# Reading a minibinder's interface with an HTH HARE-type domain

Our target is an HTH HARE-type domain-containing protein from Mycoplasmatota: MKTMLDVAIEFLLEKSGGSQYMEFDTIFDEVEAQLKPKWEKEAAQKELDYSKIRQNKIGELYRLLTVDSRFERNNQGLWITREGFE

Our starting design is a minibinder of 94 residues: GPPEIREEDLSPEEQRFYRMARANMDAIYDFGLYLFPKLPGTAAEAAEKVVEMFDRRFEIFKGSLVATPRQQEILLYFYVKSKAALIAELKRRQ

Structure prediction before any mutation:
Amino acid sequence: MKTMLDVAIEFLLEKSGGSQYMEFDTIFDEVEAQLKPKWEKEAAQKELDYSKIRQNKIGELYRLLTVDSRFERNNQGLWITREGFE
Amino acid sequence: GPPEIREEDLSPEEQRFYRMARANMDAIYDFGLYLFPKLPGTAAEAAEKVVEMFDRRFEIFKGSLVATPRQQEILLYFYVKSKAALIAELKRRQ
Repeated sequence: MKTMLDVAIEFLLEKSGGSQYMEFDTIFDEVEAQLKPKWEKEAAQKELDYSKIRQNKIGELYRLLTVDSRFERNNQGLWITREGFE
Repeated sequence: GPPEIREEDLSPEEQRFYRMARANMDAIYDFGLYLFPKLPGTAAEAAEKVVEMFDRRFEIFKGSLVATPRQQEILLYFYVKSKAALIAELKRRQ
């Protein structure tokens, strides 16, 4: 039910009310932790090693964060959400 | 490479596709630069892996689209442009 973006938004908002810049890898680790059962089923269905599914999800999440206006990356390569700021 | 495509020459519908294609190719380019310093091996070996990753991410992105012939031309335009820029930037960083 939750998408990778849903998890990423929720995670960033939980951390210091959305005011904490986060490493991409930290965001991805949380996304993986919540969605791993779904990704394991995908790997089994496609008859692929989990690592191949994981590699695709890494690149996909990075693209999604980059094109989605709710996310911003600073000069140090750290990410924050704008969702909590109107 | 493919001929230049200017946004102002396109219909409004094709302008939306143009902007979407540019944003996603820019995102794949940015991921390449993010990945480059994290890869093991020599800088030349890492650069080769980043270009391979760029092509893989492009094929995945292209495969997610149902595109008209004109939209395919727009996508190819950004692919070639972004790949050339990536290769040049990777050489500069080596």

The site is mostly helical. At its center lie the target's I58, G59, Y62, R63 and T66, and around them sit F24, D25, K52, Q55, N56, E60 and V67, with R73 on a strand.

The binder meets this surface with two helices. From the first, N24 hydrogen-bonds to the target's R63, while A27, F31 and Y34 rest against the site and D30 and K38 form salt bridges. From the second, R57 reaches the target's N56 and G59.

Each candidate makes one change to the best design so far, which we call the working design. Every verdict on binding is a prediction from a modeled interface, so neither structures nor outcomes are measured.

## Around the target's central helix

We begin with A23→R, and predicted affinity falls. A23, in the binder's first helix, only grazes the target's V67. With arginine, the calculation finds no reliable placement for the binder, so we have no new contacts to read. A long, charged chain may fit poorly beside that valine.

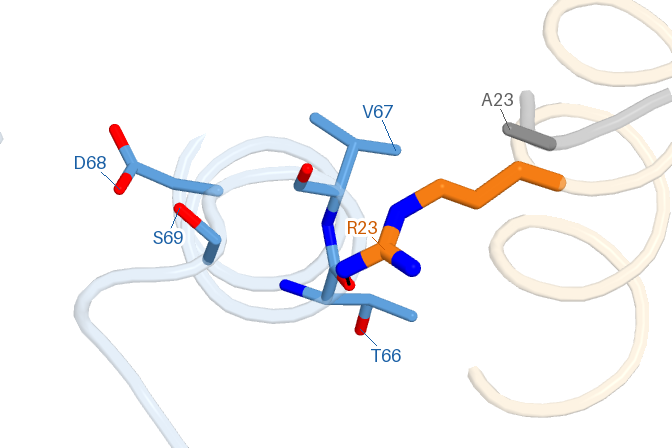
A23→R near the target's T66, V67 and D68, with the old side chain in gray, the new one in orange and target residues in blue. Only one of the repeated predictions is pictured each time, with dashes for its possible hydrogen bonds; the text follows the consensus of the predictions, so the two can differ.

Two turns along the helix, F31→D makes predicted binding much weaker. The phenylalanine lies against the target's I58, G59 and Y62, where the glycine leaves room for a ring. The aspartate candidate has no dependable pose, plausibly because it puts a charge on a nonpolar patch.

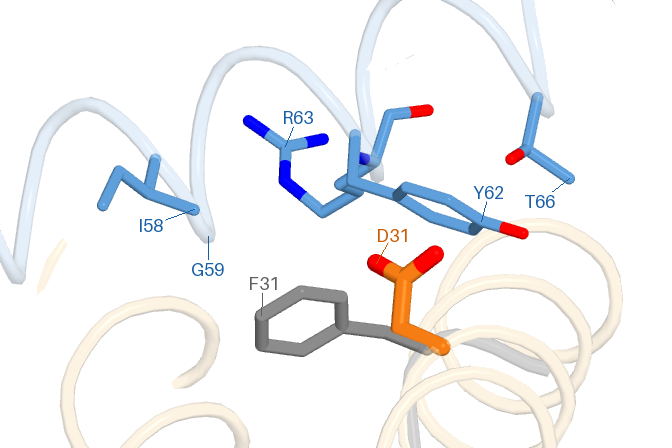
F31→D, laid onto the earlier design's pose, with the target's I58, G59 and Y62.

On the second helix, F61→D is strongly disfavored by the calculation. F61 only brushes the target's R63, yet without it the docking becomes uncertain. So slight a contact hardly explains the loss, and the ring may also support the binder's own fold.

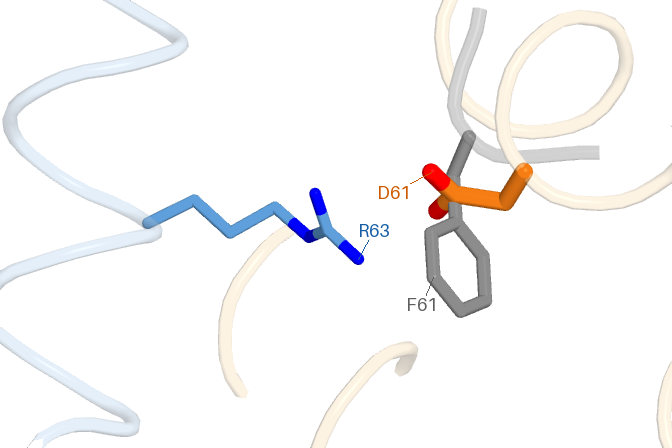
F61→D beside the target's R63.

With F61→E, predicted affinity again falls sharply, and no clear binding geometry emerges. You might expect a longer acid to reach the target's R63, but the extra reach apparently cannot stand in for the ring.

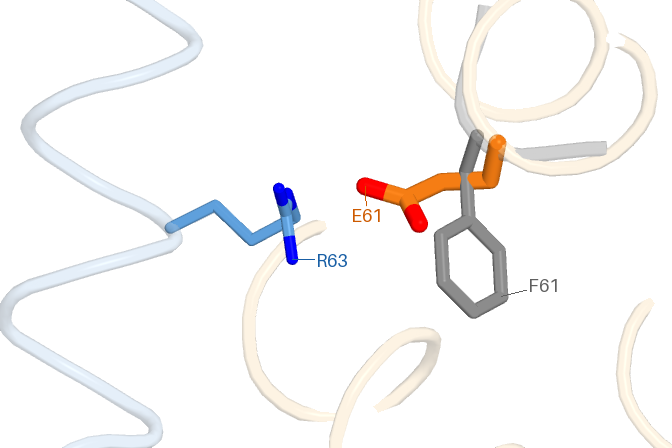
F61→E, overlaid on the earlier design's pose, with the target's R63.

Back on the first helix, D30→E is predicted to diminish binding. D30 leans on the target's R73 and forms a salt bridge with it. Glutamate keeps the charge, but this complex is too uncertain to show what the added length disturbs.

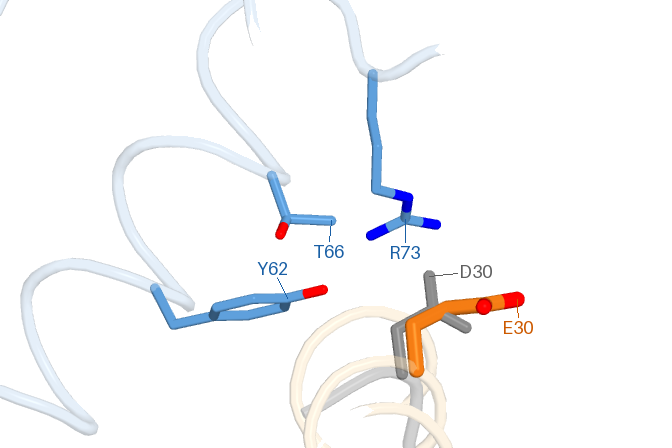
D30→E, placed on the earlier design's pose, with the target's Y62, T66 and R73.

Next comes A23→Q, and predicted binding is far weaker. Alanine's light touch on the target's V67 gives way to an unsettled complex. Glutamine is neutral, so positive charge cannot be the whole difficulty here. Limited room would account for both replacements.

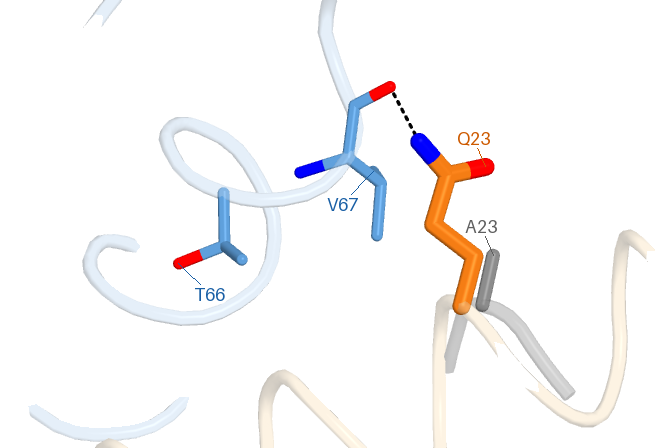
A23→Q next to the target's T66 and V67.

## The second helix and its neighbor

R56→D reverses a charge on the binder's second helix, and predicted affinity rises sharply. Neither side chain holds a steady contact with the target, so direct contacts don't explain the gain. One possibility is longer-range electrostatics, since the target presents K52, R63 and R73 and may prefer a less positive partner. We carry D56 forward in the working design.

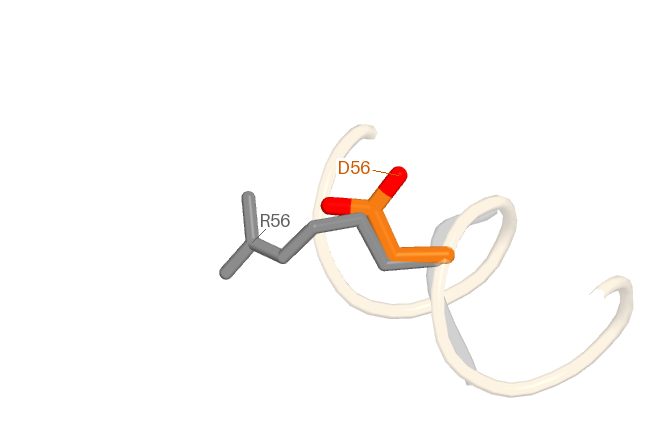
R56→D, with no target residue close enough to be drawn.

On that background, the calculation strongly disfavors A27→Q. The first helix's A27 nestles against the target's R63 and T66, whereas the glutamine candidate cannot be placed with confidence. The helices probably approach too closely here for a long side chain.

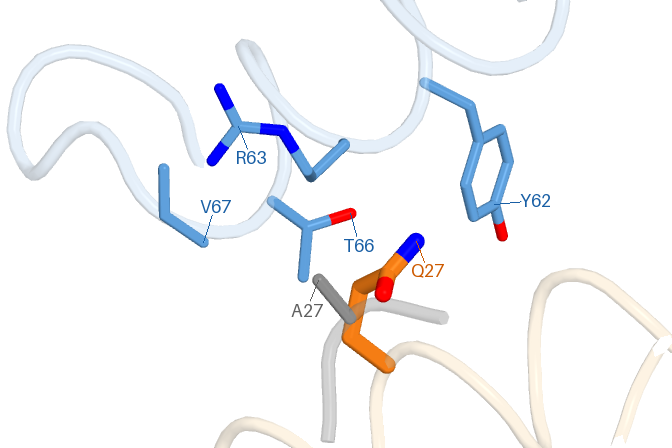
A27→Q among the target's Y62, R63, T66 and V67.

F31→L is predicted to diminish binding greatly. Leucine still meets the target's G59 and Y62, but it no longer reaches I58. Elsewhere, the binder's D30 shifts its packing from the target's R73 to Y62, and the binder's R57 loses its packing against E60 and its hydrogen bond to the backbone of N56. Being hydrophobic seems insufficient at position 31, where the ring's breadth may help seat the whole binder.

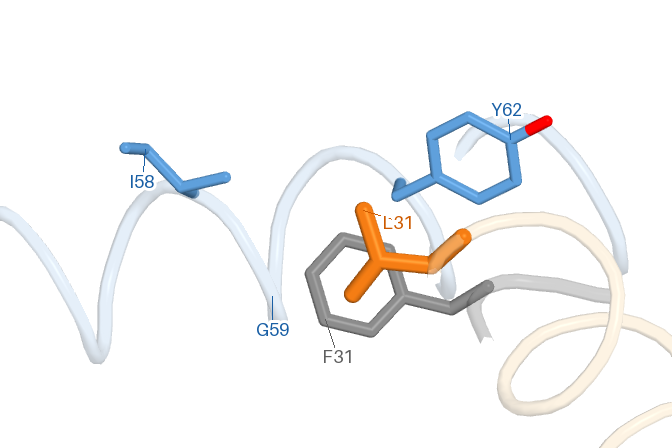
F31→L against the target's I58, G59 and Y62.

With F61→N, predicted affinity falls steeply. In the working design, F61 rests against the target's R63, while asparagine leaves the binding mode unresolved. A neutral polar group thus fares like the acids, which points to the missing nonpolar bulk as the shared cause.

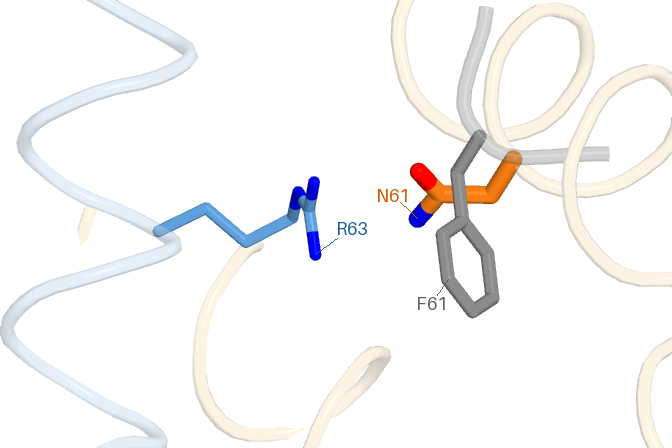
F61→N, laid onto the earlier design's pose, beside the target's R63.

## Along the face of the first helix

We return to D30→E, now with D56 present, and predicted binding is about unchanged. Glutamate retains the salt bridge to the target's R73 but gives up the packing against it. The same change is disfavored in the starting design, so its effect depends on the background. We keep D30.

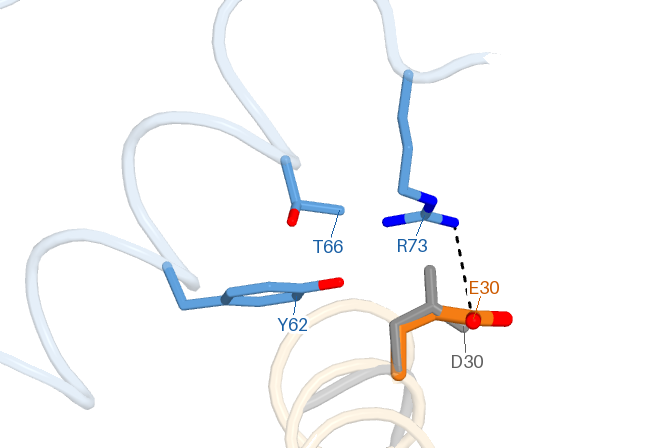
D30→E with the target's Y62, T66 and R73.

A23→Y is heavily disfavored by the calculation. A ring could in principle build on alanine's marginal contact with the target's V67, but no trustworthy complex appears. Charged, polar and aromatic replacements all lose here, which suggests a tight space.

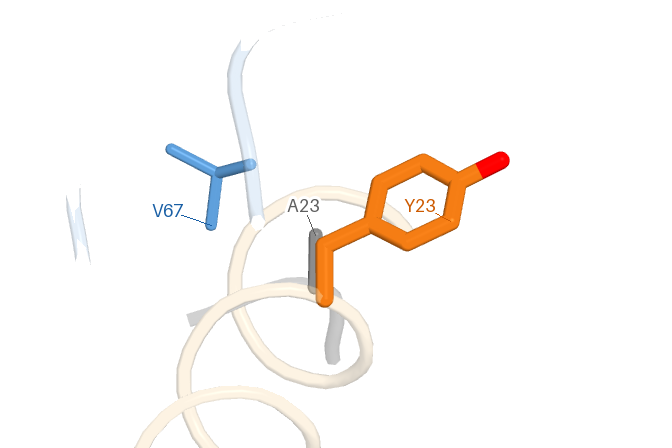
A23→Y beside the target's V67.

Farther along, Y34→M gives much weaker predicted binding. Tyrosine does double duty, laying its ring against the target's F24 and Y62 and hydrogen-bonding to D25. The methionine candidate has no settled position, perhaps because it offers neither a flat ring nor a hydroxyl.

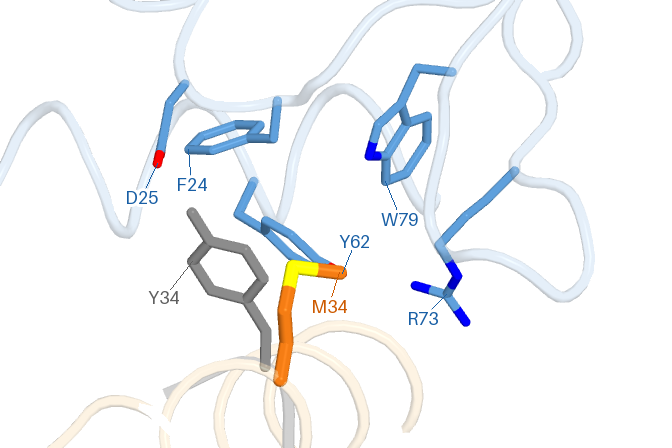
Y34→M, overlaid on the earlier design's pose, with the target's F24, D25 and Y62.

For Y34→D, predicted affinity also drops a long way, and again the docking is unreliable. Aspartate removes the ring that meets the target's aromatic pair, and it may additionally repel the target's D25.

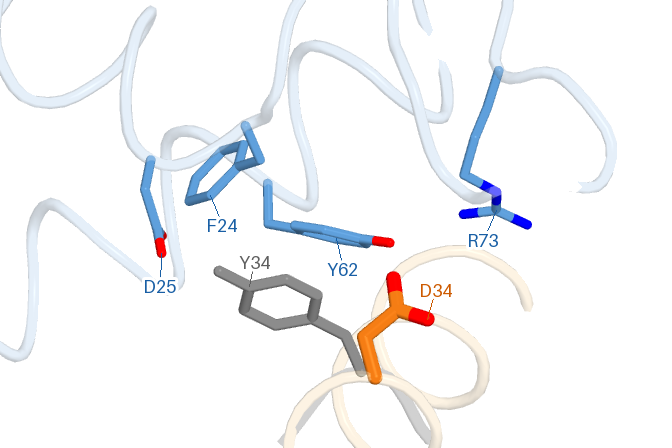
Y34→D, placed on the earlier design's pose, with the target's F24, D25, Y62 and R73.

A27→V is predicted to diminish binding severely. Alanine's snug fit against the target's R63 and T66 gives way to a poorly defined complex. Valine is nonpolar and only modestly larger, so together with glutamine it suggests that little more than a methyl group fits.

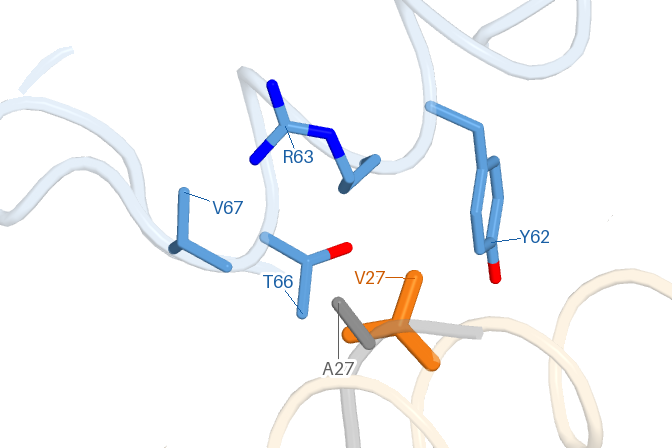
A27→V among the target's Y62, R63, T66 and V67.

## The margins of the interface

L35→M, on the first helix, is predicted to boost binding. Neither residue keeps a steady contact with the target. Elsewhere, however, the binder's I28 now presses against the target's R63, while D30 stops packing against R73. The effect looks indirect, perhaps a small adjustment in how the helix sits. M35 joins D56 in the working design.

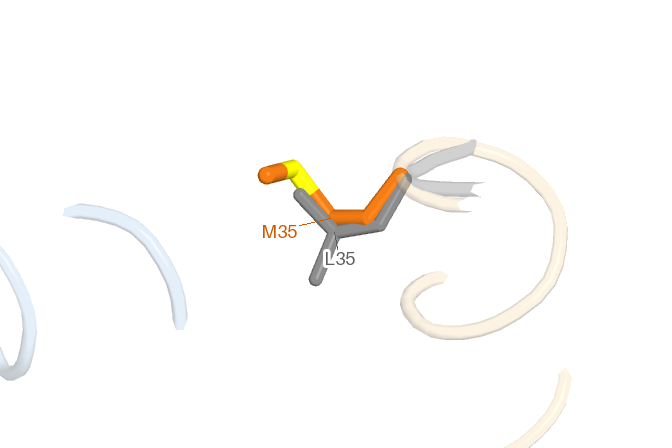
L35→M, with no target residue near enough to be shown.

On the second helix, R57→L makes predicted binding stronger. Arginine hydrogen-bonds to the target's N56, including its backbone, forms a salt bridge with E60, and lies against G59 and E60. Leucine keeps only the packing. Meanwhile, the binder's K49 gains a hydrogen bond to the target's Q55, its M53 settles against that same glutamine, and its N24 adds packing against R63. Exposed polar contacts compete with water, so trading them for a closer fit nearby may be worthwhile. We keep L57.

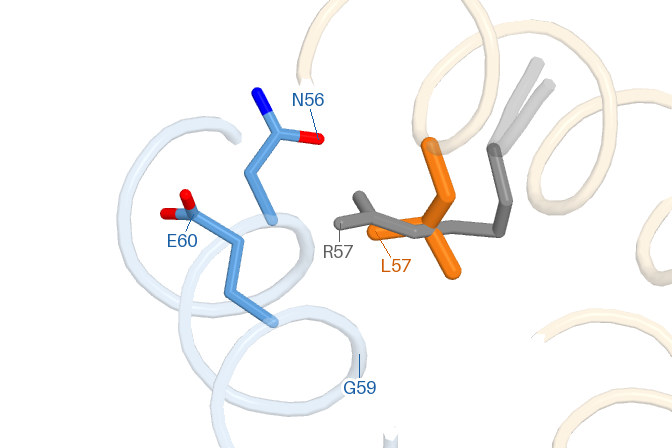
R57→L with the target's N56, G59 and E60.

## The interface as a whole

The best design overall carries L35→M/R56→D/R57→L, and its predicted binding is far stronger than that of the start. Here is its sequence: GPPEIREEDLSPEEQRFYRMARANMDAIYDFGLYMFPKLPGTAAEAAEKVVEMFDDLFEIFKGSLVATPRQQEILLYFYVKSKAALIAELKRRQ

Its interface is modeled with confidence. In this complex, the binder's D56 forms a salt bridge with the target's K52, a pairing not steadily present when D56 first enters. The binder's I60 also rests against the target's N56 and E60.

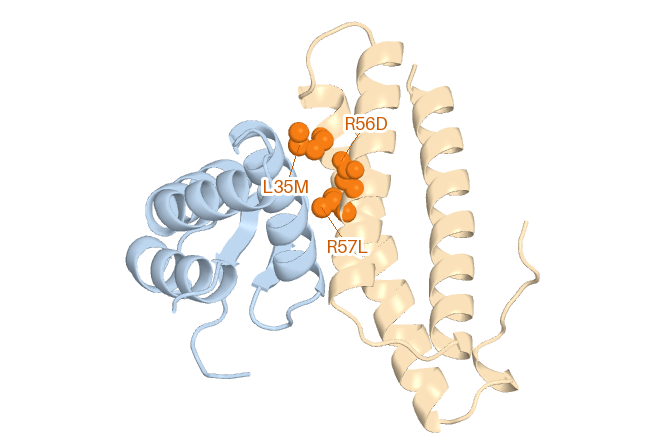
The final complex, with the target in pale blue, the binder in pale orange and side chains that differ from the start as orange spheres.

So what does this target want? The predictions favor an aromatic core on the binder: F31 over the target's I58, G59 and Y62, Y34 against F24 and Y62 with a hydrogen bond to D25, and F61 against R63. They favor alanine at binder positions 23 and 27, where space appears scarce. The binder's N24 and I28 complete the setting around the target's R63, though no candidate tests them.

Around that core, the favored design pairs opposite charges, with the binder's D30, K38 and D56 facing the target's R73, D25 and K52, respectively. The calculation also prefers methionine to leucine at binder position 35, and leucine to arginine at 57. On these predictions, avoid arginine at binder position 56, avoid enlarging either alanine, and avoid trading the aromatic rings for polar side chains or, at 31 and 34, even for the aliphatic ones tried here.